Biochemist: The target is a putative RelE/StbE family addiction module toxin from Magnetofaba australis: MIVKWLDSAIADLAEIRTYIAQDNPDAASMVADRIVQITDHLKDYPNIGKTSQISNARELVIAGIPYKLVYRVTSNTVEILTVFHTSRKPNP

The starting binder is a nanobody: QVQLVESGGGSVQAGGSLRLSCAASGSFLMILIEGWYRQAPGKQRELVAAILFGGSTEYADFVKGRFTISRDNAKNTVYLQMNSLKPEDTAVYYCKALVIVSGGGGVQEDYWGQGTQVTVSS

Folding the sequences together gives this model.
Amino acid sequence: MIVKWLDSAIADLAEIRTYIAQDNPDAASMVADRIVQITDHLKDYPNIGKTSQISNARELVIAGIPYKLVYRVTSNTVEILTVFHTSRKPNP
Amino acid sequence: QVQLVESGGGSVQAGGSLRLSCAASGSFLMILIEGWYRQAPGKQRELVAAILFGGSTEYADFVKGRFTISRDNAKNTVYLQMNSLKPEDTAVYYCKALVIVSGGGGVQEDYWGQGTQVTVSS
């Protein structure tokens, strides 16, 4: 299994890092590291997220931080579709 | 391109200490340096120490409190402090990272450093 990030998800991660880093650069790094680490775990446990309203996608609330991951599993790929704050709606 | 650079290896007498460093260079969109592995001649590469999600640390049983992994987030550098070194710690030490390179199509890849030799004399 490989992990592939859509361009929108890379942009989401960068936006999250920038937003948090304005007030707390160490927290920004910790949040980003946690998001990346959980995506690597999805290679071994691709079905731990619940089914999403987005067709063929799953959602995973990331323990310890207020962020949610939306991803899709194909035959050999975990595709990271978006990352967003749990109090916000996902982008269309 | 992206390279992981280990430093701080060398030769030391048993009971001595070394501090290894792993830093990334090159052009990347994302990098997470996960930890350290080692490989002695004729043996398989084995985990030494890792930083897990949530910031907790994991050590192989053979470490027995002698090594400490740490991270400097400002420098994006991971360290391995090795104390009370033994001849059986002799190996090439590698760092491992997860990387998304610029222009790589968004693929998250495993990257390894070239390794740094640690030699412990009795």

Numbering runs sequentially along each chain. Where do they meet?

Structural biologist: CDR1 and CDR2 lie against a helical face that includes target I10, D33, V36 and Q37. CDR3 pairs its backbone with a target strand at V3 and W5. All structures and binding effects here are computed predictions, not measurements.

Biochemist: Take I100Q with V107I, in CDR3. I100 rests against target W5, while V107 grazes target V3 and K4. What happens?

Structural biologist: Predicted binding is weaker, so the starting design remains the incumbent, our best so far. The variant has no reliable pose. Polar glutamine may cover the tryptophan poorly, though V107I could also contribute.

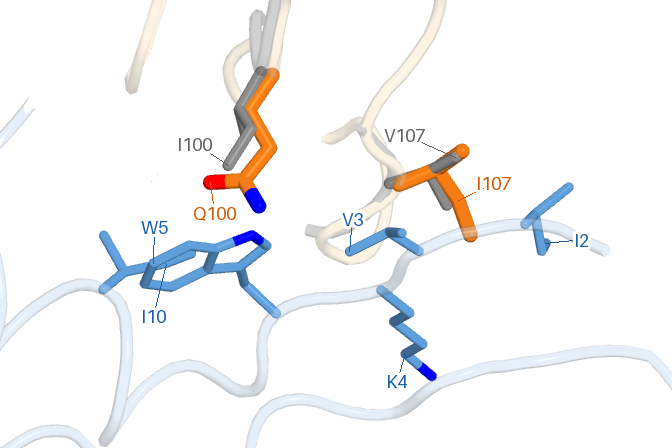
I100Q and V107I near target V3, K4, W5 and I10, with old side chains gray, new ones orange and target residues blue. In every panel, a dashed line is a polar contact in that particular model; the text counts only contacts that most of the models share.

Biochemist: And L52V with S56T, in CDR2? L52 brushes target Q37, and S56 has no consistent partner.

Structural biologist: Predicted affinity increases, and both mutations carry forward. V52 still only brushes Q37, T56 finds no steady partner, and binder F53 loses its contact with target H41. The contacts don't explain the gain.

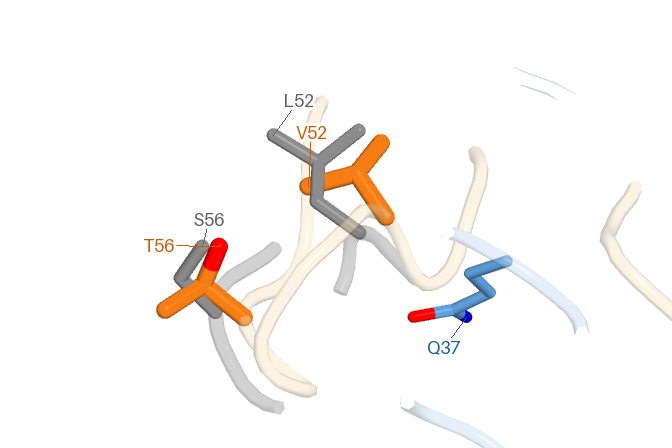
L52V and S56T, shown with target Q37.

Biochemist: What about V52Y with F53W? Both positions meet target Q37, V52 lightly and F53 more closely.

Structural biologist: That variant is predicted to bind more weakly, and its placement is uncertain. Enlarging adjacent side chains may crowd CDR2 against the helix.

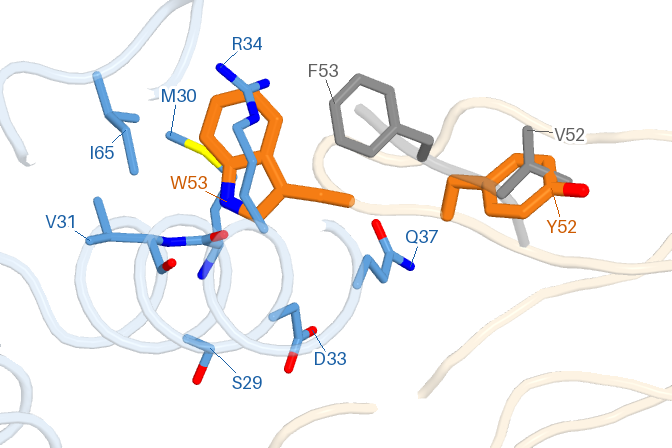
V52Y and F53W laid onto the incumbent's pose, near target D33, R34 and Q37.

Biochemist: L29 in CDR1 sits against target I10. Suppose L29K comes with V52A, at the edge of target Q37.

Structural biologist: The pair is expected to hurt. No dependable pose emerges, but lysine would put a charge beside a hydrophobic partner, a plausible cost.

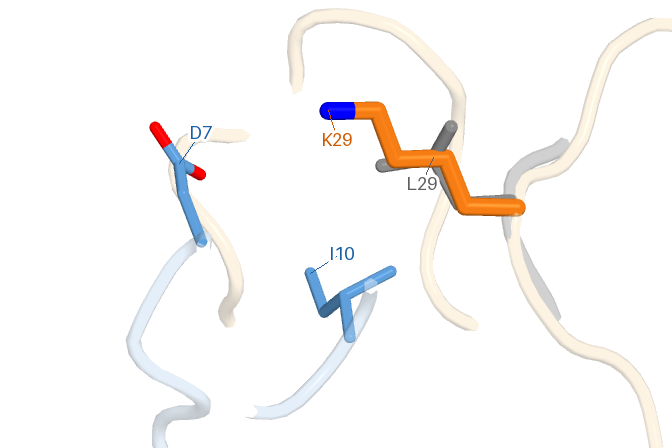
L29K beside target D7 and I10.

Biochemist: How about G54Q and G105Y? G54 in CDR2 skims target R34 and Q37, and G105 in CDR3 skims target K4 and W5.

Structural biologist: Predicted affinity decreases sharply, with no convincing arrangement of the complex. Glycine fits tight spaces and unusual backbone angles, and either loop might resent a bulky replacement.

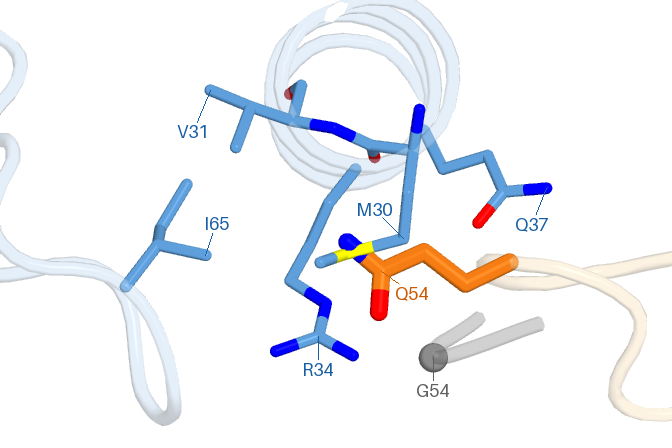
G54Q superimposed on the incumbent's pose, near target M30, R34 and Q37.

Biochemist: Consider M30Y with F53V. M30 in CDR1 contacts target V36, and F53 leans on target Q37.

Structural biologist: This is expected to be a stronger binder and becomes the incumbent. Y30 nestles among target L13, R17, A32 and V36 and hydrogen-bonds to the backbone and side chain of target D33. V53 meets target R34 and Q37, while binder L98 takes over from binder L32 against target V36. Tyrosine probably suits this patch because its ring covers nonpolar surface while its hydroxyl finds polar partners, although F53V may share the credit.

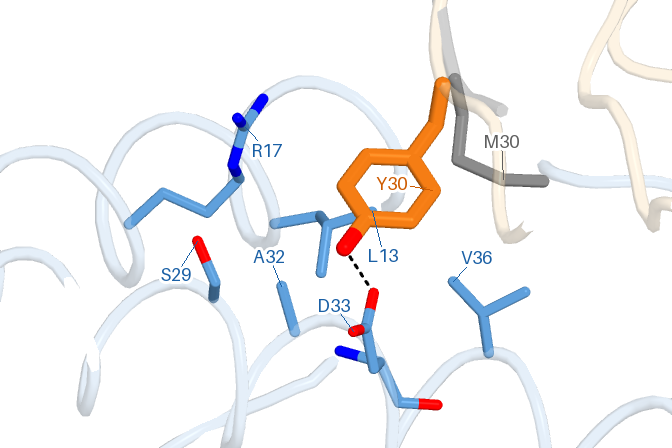
M30Y among target L13, R17, A32, D33 and V36.

Biochemist: Then Y30T with V53I? Y30 has that network around target D33 and V36, and V53 touches target R34 and Q37.

Structural biologist: Predicted binding is far weaker, and the variant cannot be placed reliably. Threonine keeps a hydroxyl but is probably too short to reach tyrosine's partners. The isoleucine's effect can't be separated out.

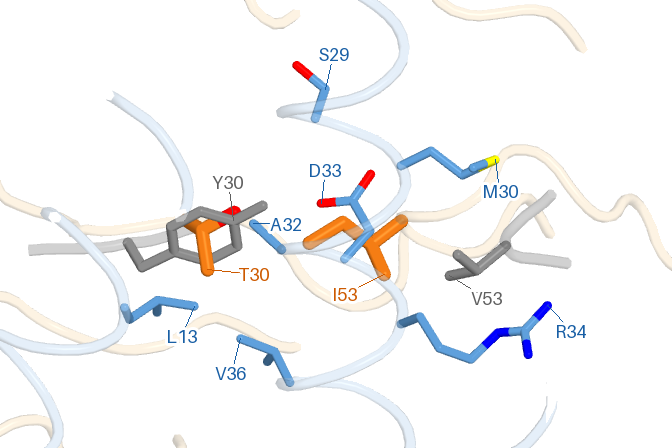
Y30T and V53I overlaid on the incumbent's pose, with target L13, D33, R34 and V36.

Biochemist: Within CDR1, what do L29Y and L32A do? L29 covers target I10, and L32 lies across target D33 and Q37.

Structural biologist: They are expected to hurt badly, leaving the pose unresolved. Tyrosine may be too bulky at 29, and alanine would give up much of the packing at 32.

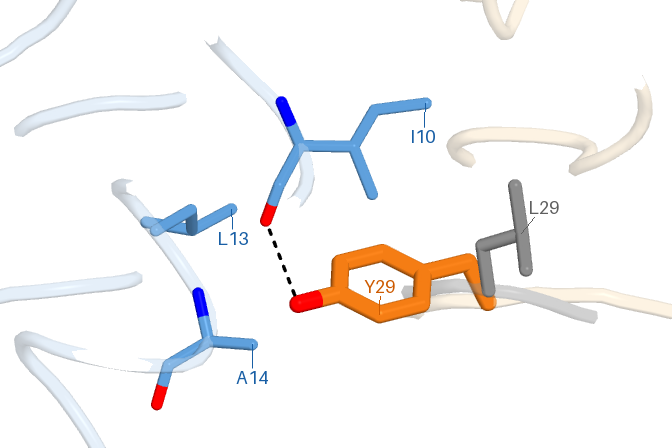
L29Y near target I10, L13 and A14.

Biochemist: What of Y30I with G106L? Y30 spans the patch around target L13 and D33, and G106 in CDR3 shares a backbone hydrogen bond with target W5.

Structural biologist: The variant is predicted to bind much more weakly, with no trustworthy geometry. Isoleucine lacks tyrosine's ring and hydroxyl, and leucine might disturb the strand pairing.

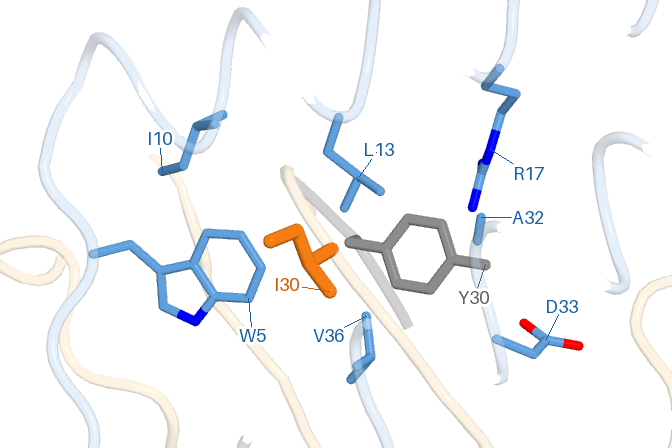
Y30I with target L13, R17, D33 and V36.

Biochemist: Now L29E and E34W. L29 contacts target I10, and binder E34 in CDR1 sits near the like charge of target D40.

Structural biologist: There is a large decrease in predicted affinity, and no clear pose. Any relief of repulsion may be outweighed by a carboxylate against I10 or by tryptophan's bulk.

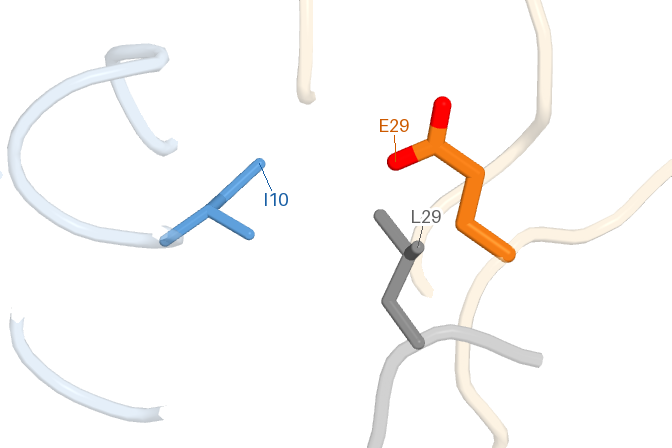
L29E next to target I10.

Biochemist: And I51K with G106P? In the incumbent, I51 in CDR2 only grazes target Q37, while G106 bonds to the backbone of target W5.

Structural biologist: Predicted binding is stronger, so both are kept. K51 forms a salt bridge with target D33, lies against target Q37 and makes a backbone hydrogen bond with it. P106 preserves the strand pairing and adds packing against target W5 and I10. Binder I100 also reaches target I10, and binder V107 settles against target K4. Charge pairing and a stiffer CDR3 could both contribute.

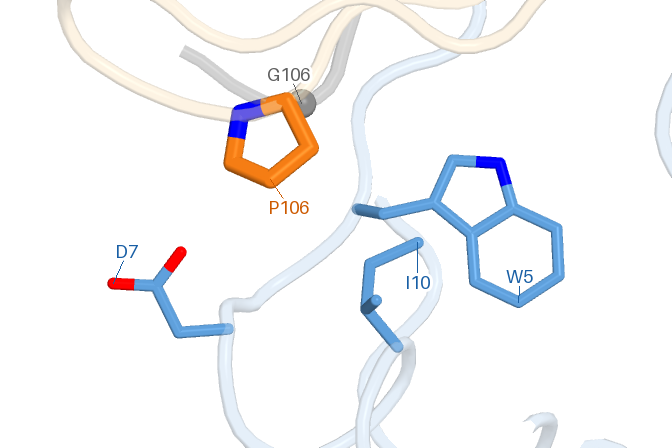
G106P beside target W5, D7 and I10.

Biochemist: Suppose V52Y comes with P106L. V52 has marginal contact with target Q37, and P106 fits against target W5 and I10.

Structural biologist: That is expected to be a much weaker binder, with no settled pose. Each mutation has appeared in another unfavorable pair, which suggests limited room at these sites without isolating either.

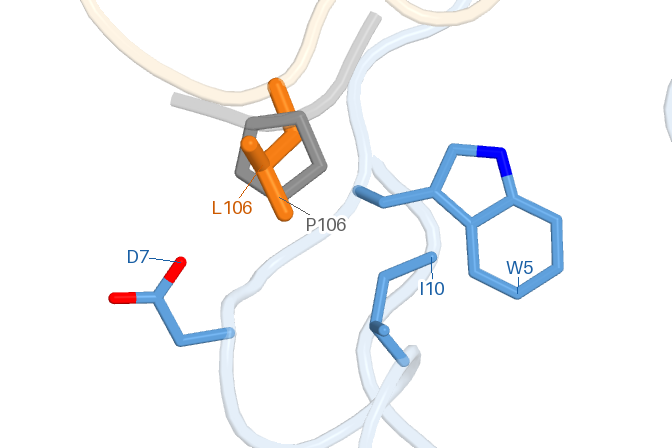
P106L with target W5, D7 and I10.

Biochemist: What about L29I and V52I, where L29 meets target I10 and V52 just reaches target Q37?

Structural biologist: Predicted affinity decreases steeply, and there are no reliable contacts to explain it. Both side chains stay hydrophobic, so shape may matter: branching moves nearer the backbone at 29, and 52 grows.

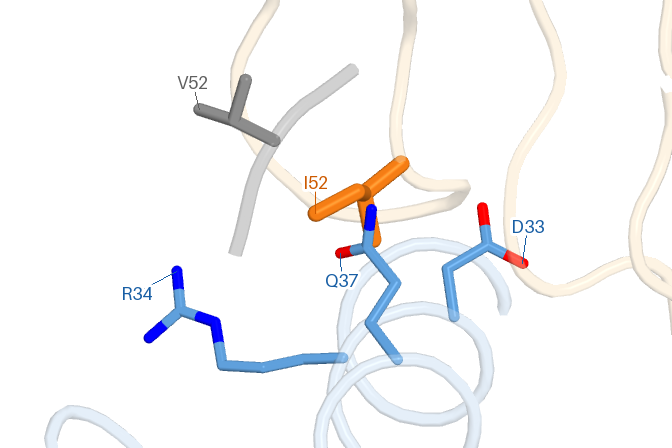
V52I placed on the incumbent's pose, near target D33, R34 and Q37.

Biochemist: Y30M and P106G restore starting residues. Y30 occupies the patch around target L13 and D33, and P106 touches target W5 and I10. How does that fare?

Structural biologist: It is predicted to bind more weakly. M30 retains only target V36, which binder L32 also regains. G106 keeps its backbone bond without proline's packing, and binder V107 loses its hold on target K4. This suggests that Y30, P106 or both contribute through their side chains.

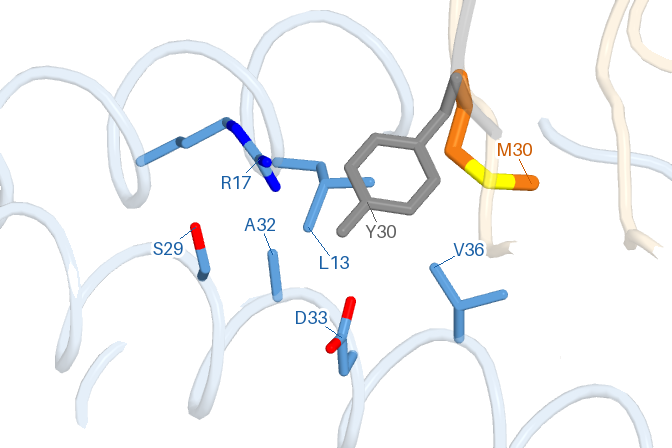
Y30M among target L13, R17, A32, D33 and V36.

Biochemist: Take L29F with G54R. L29 rests on target I10, and G54 now makes a backbone hydrogen bond with target R34.

Structural biologist: Predicted binding is much weaker, and the pose is uncertain. The new arginine may repel R34, and phenylalanine may fit poorly in leucine's place.

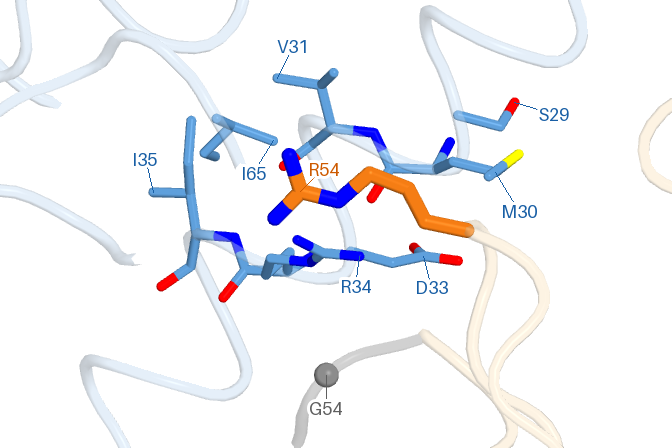
G54R laid over the incumbent's pose, near target M30, D33 and R34.

Biochemist: And L29Q with I100V? Both original residues touch target I10, and I100 also contacts target W5.

Structural biologist: Together they are expected to hurt greatly. Without a credible pose, I can only infer that making one side chain polar and shortening the other erodes the hydrophobic cover over I10.

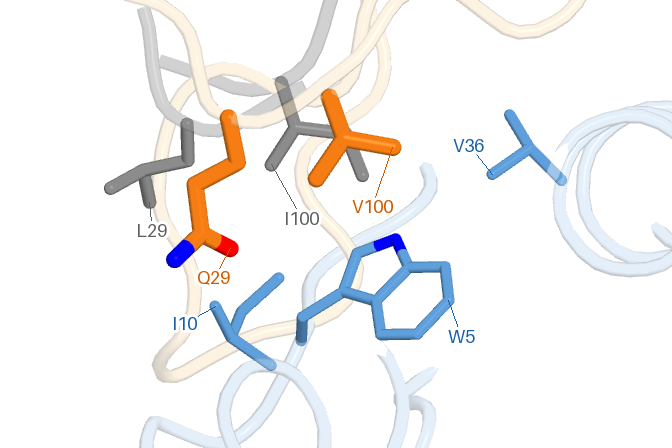
I100V and L29Q superimposed on the incumbent's pose, with target W5, I10 and V36.

Biochemist: What do G54D and S102R do? G54 has its backbone bond with target R34, while S102 in CDR3 has no lasting contact.

Structural biologist: The variant is predicted to bind more tightly and replaces the incumbent. R102 forms a salt bridge with target D7. D54 only grazes target R34, but binder V53 gains a backbone hydrogen bond with R34, and binder V52 with target Q37. Better charge matching and a small CDR2 adjustment are plausible reasons, though neither mutation is isolated.

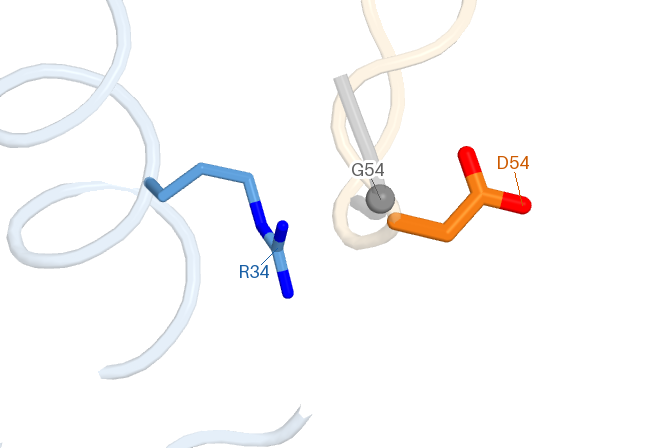
G54D beside target R34.

Biochemist: How about K51L and V107S? K51 engages target D33 and Q37, and V107 lies along target K4.

Structural biologist: Predicted affinity decreases greatly, with no well-defined complex. Leucine cannot form the salt bridge, and serine offers less surface to K4's hydrocarbon stem, so either loss could matter.

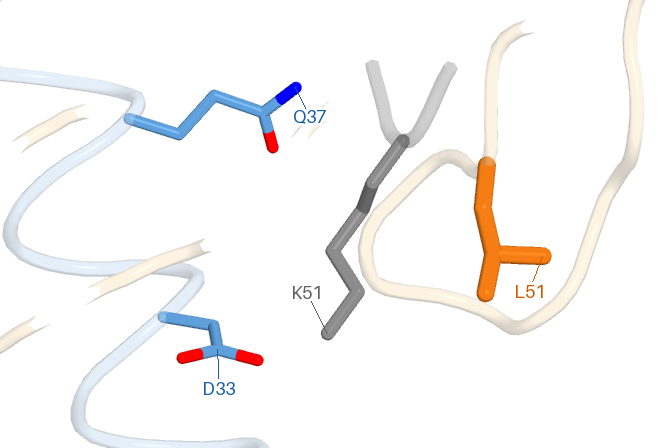
K51L near target D33 and Q37.

Biochemist: Which design comes out best overall?

Structural biologist: The one carrying M30Y, I51K, L52V, F53V, G54D, S56T, S102R and G106P. It has a confidently modelled interface and is predicted to bind far more tightly than the start.

Its sequence is: QVQLVESGGGSVQAGGSLRLSCAASGSFLYILIEGWYRQAPGKQRELVAAKVVDGTTEYADFVKGRFTISRDNAKNTVYLQMNSLKPEDTAVYYCKALVIVRGGGPVQEDYWGQGTQVTVSS

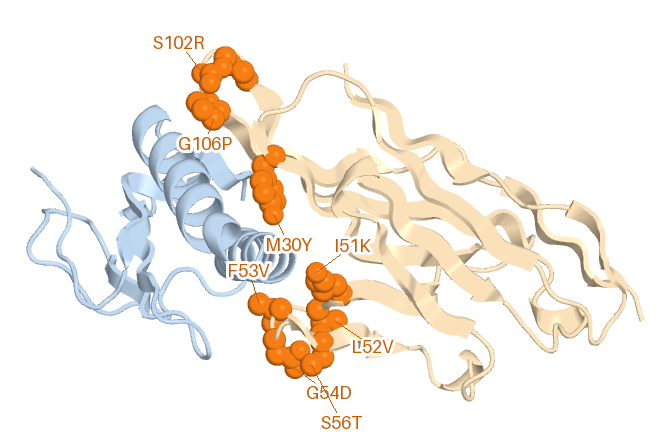
The whole final complex, with the target pale blue, the binder pale orange and side chains that differ from the start as orange spheres.

Biochemist: So what does this target want from a binder?

Structural biologist: The predictions favor closely fitted hydrophobic cover over target W5 and I10, supplied by binder L29, I100 and P106. They also favor CDR3 backbone pairing, through P106 with target W5 and Q108 with target V3. On the helical face, they prefer tyrosine at binder position 30, with a ring for target L13, R17, A32 and V36 and hydrogen bonds for target D33.

Positive side chains at binder positions 51 and 102 complement target D33 and D7. Compact valines at 52 and 53 appear to let the CDR2 backbone approach target Q37 and R34, and aspartate is accommodated at 54. Binder E34 and D110 remain close to the like charge of target D40, and whether relieving that would help is unresolved.

Because the mutations come in pairs, individual preferences are inferences. Still, the predictions argue against replacing binder L29, even with isoleucine, giving up Y30 or the charge at 51, and making 100 smaller or polar. They also disfavor tyrosine at 52, long side chains at 54 and leucine at 106.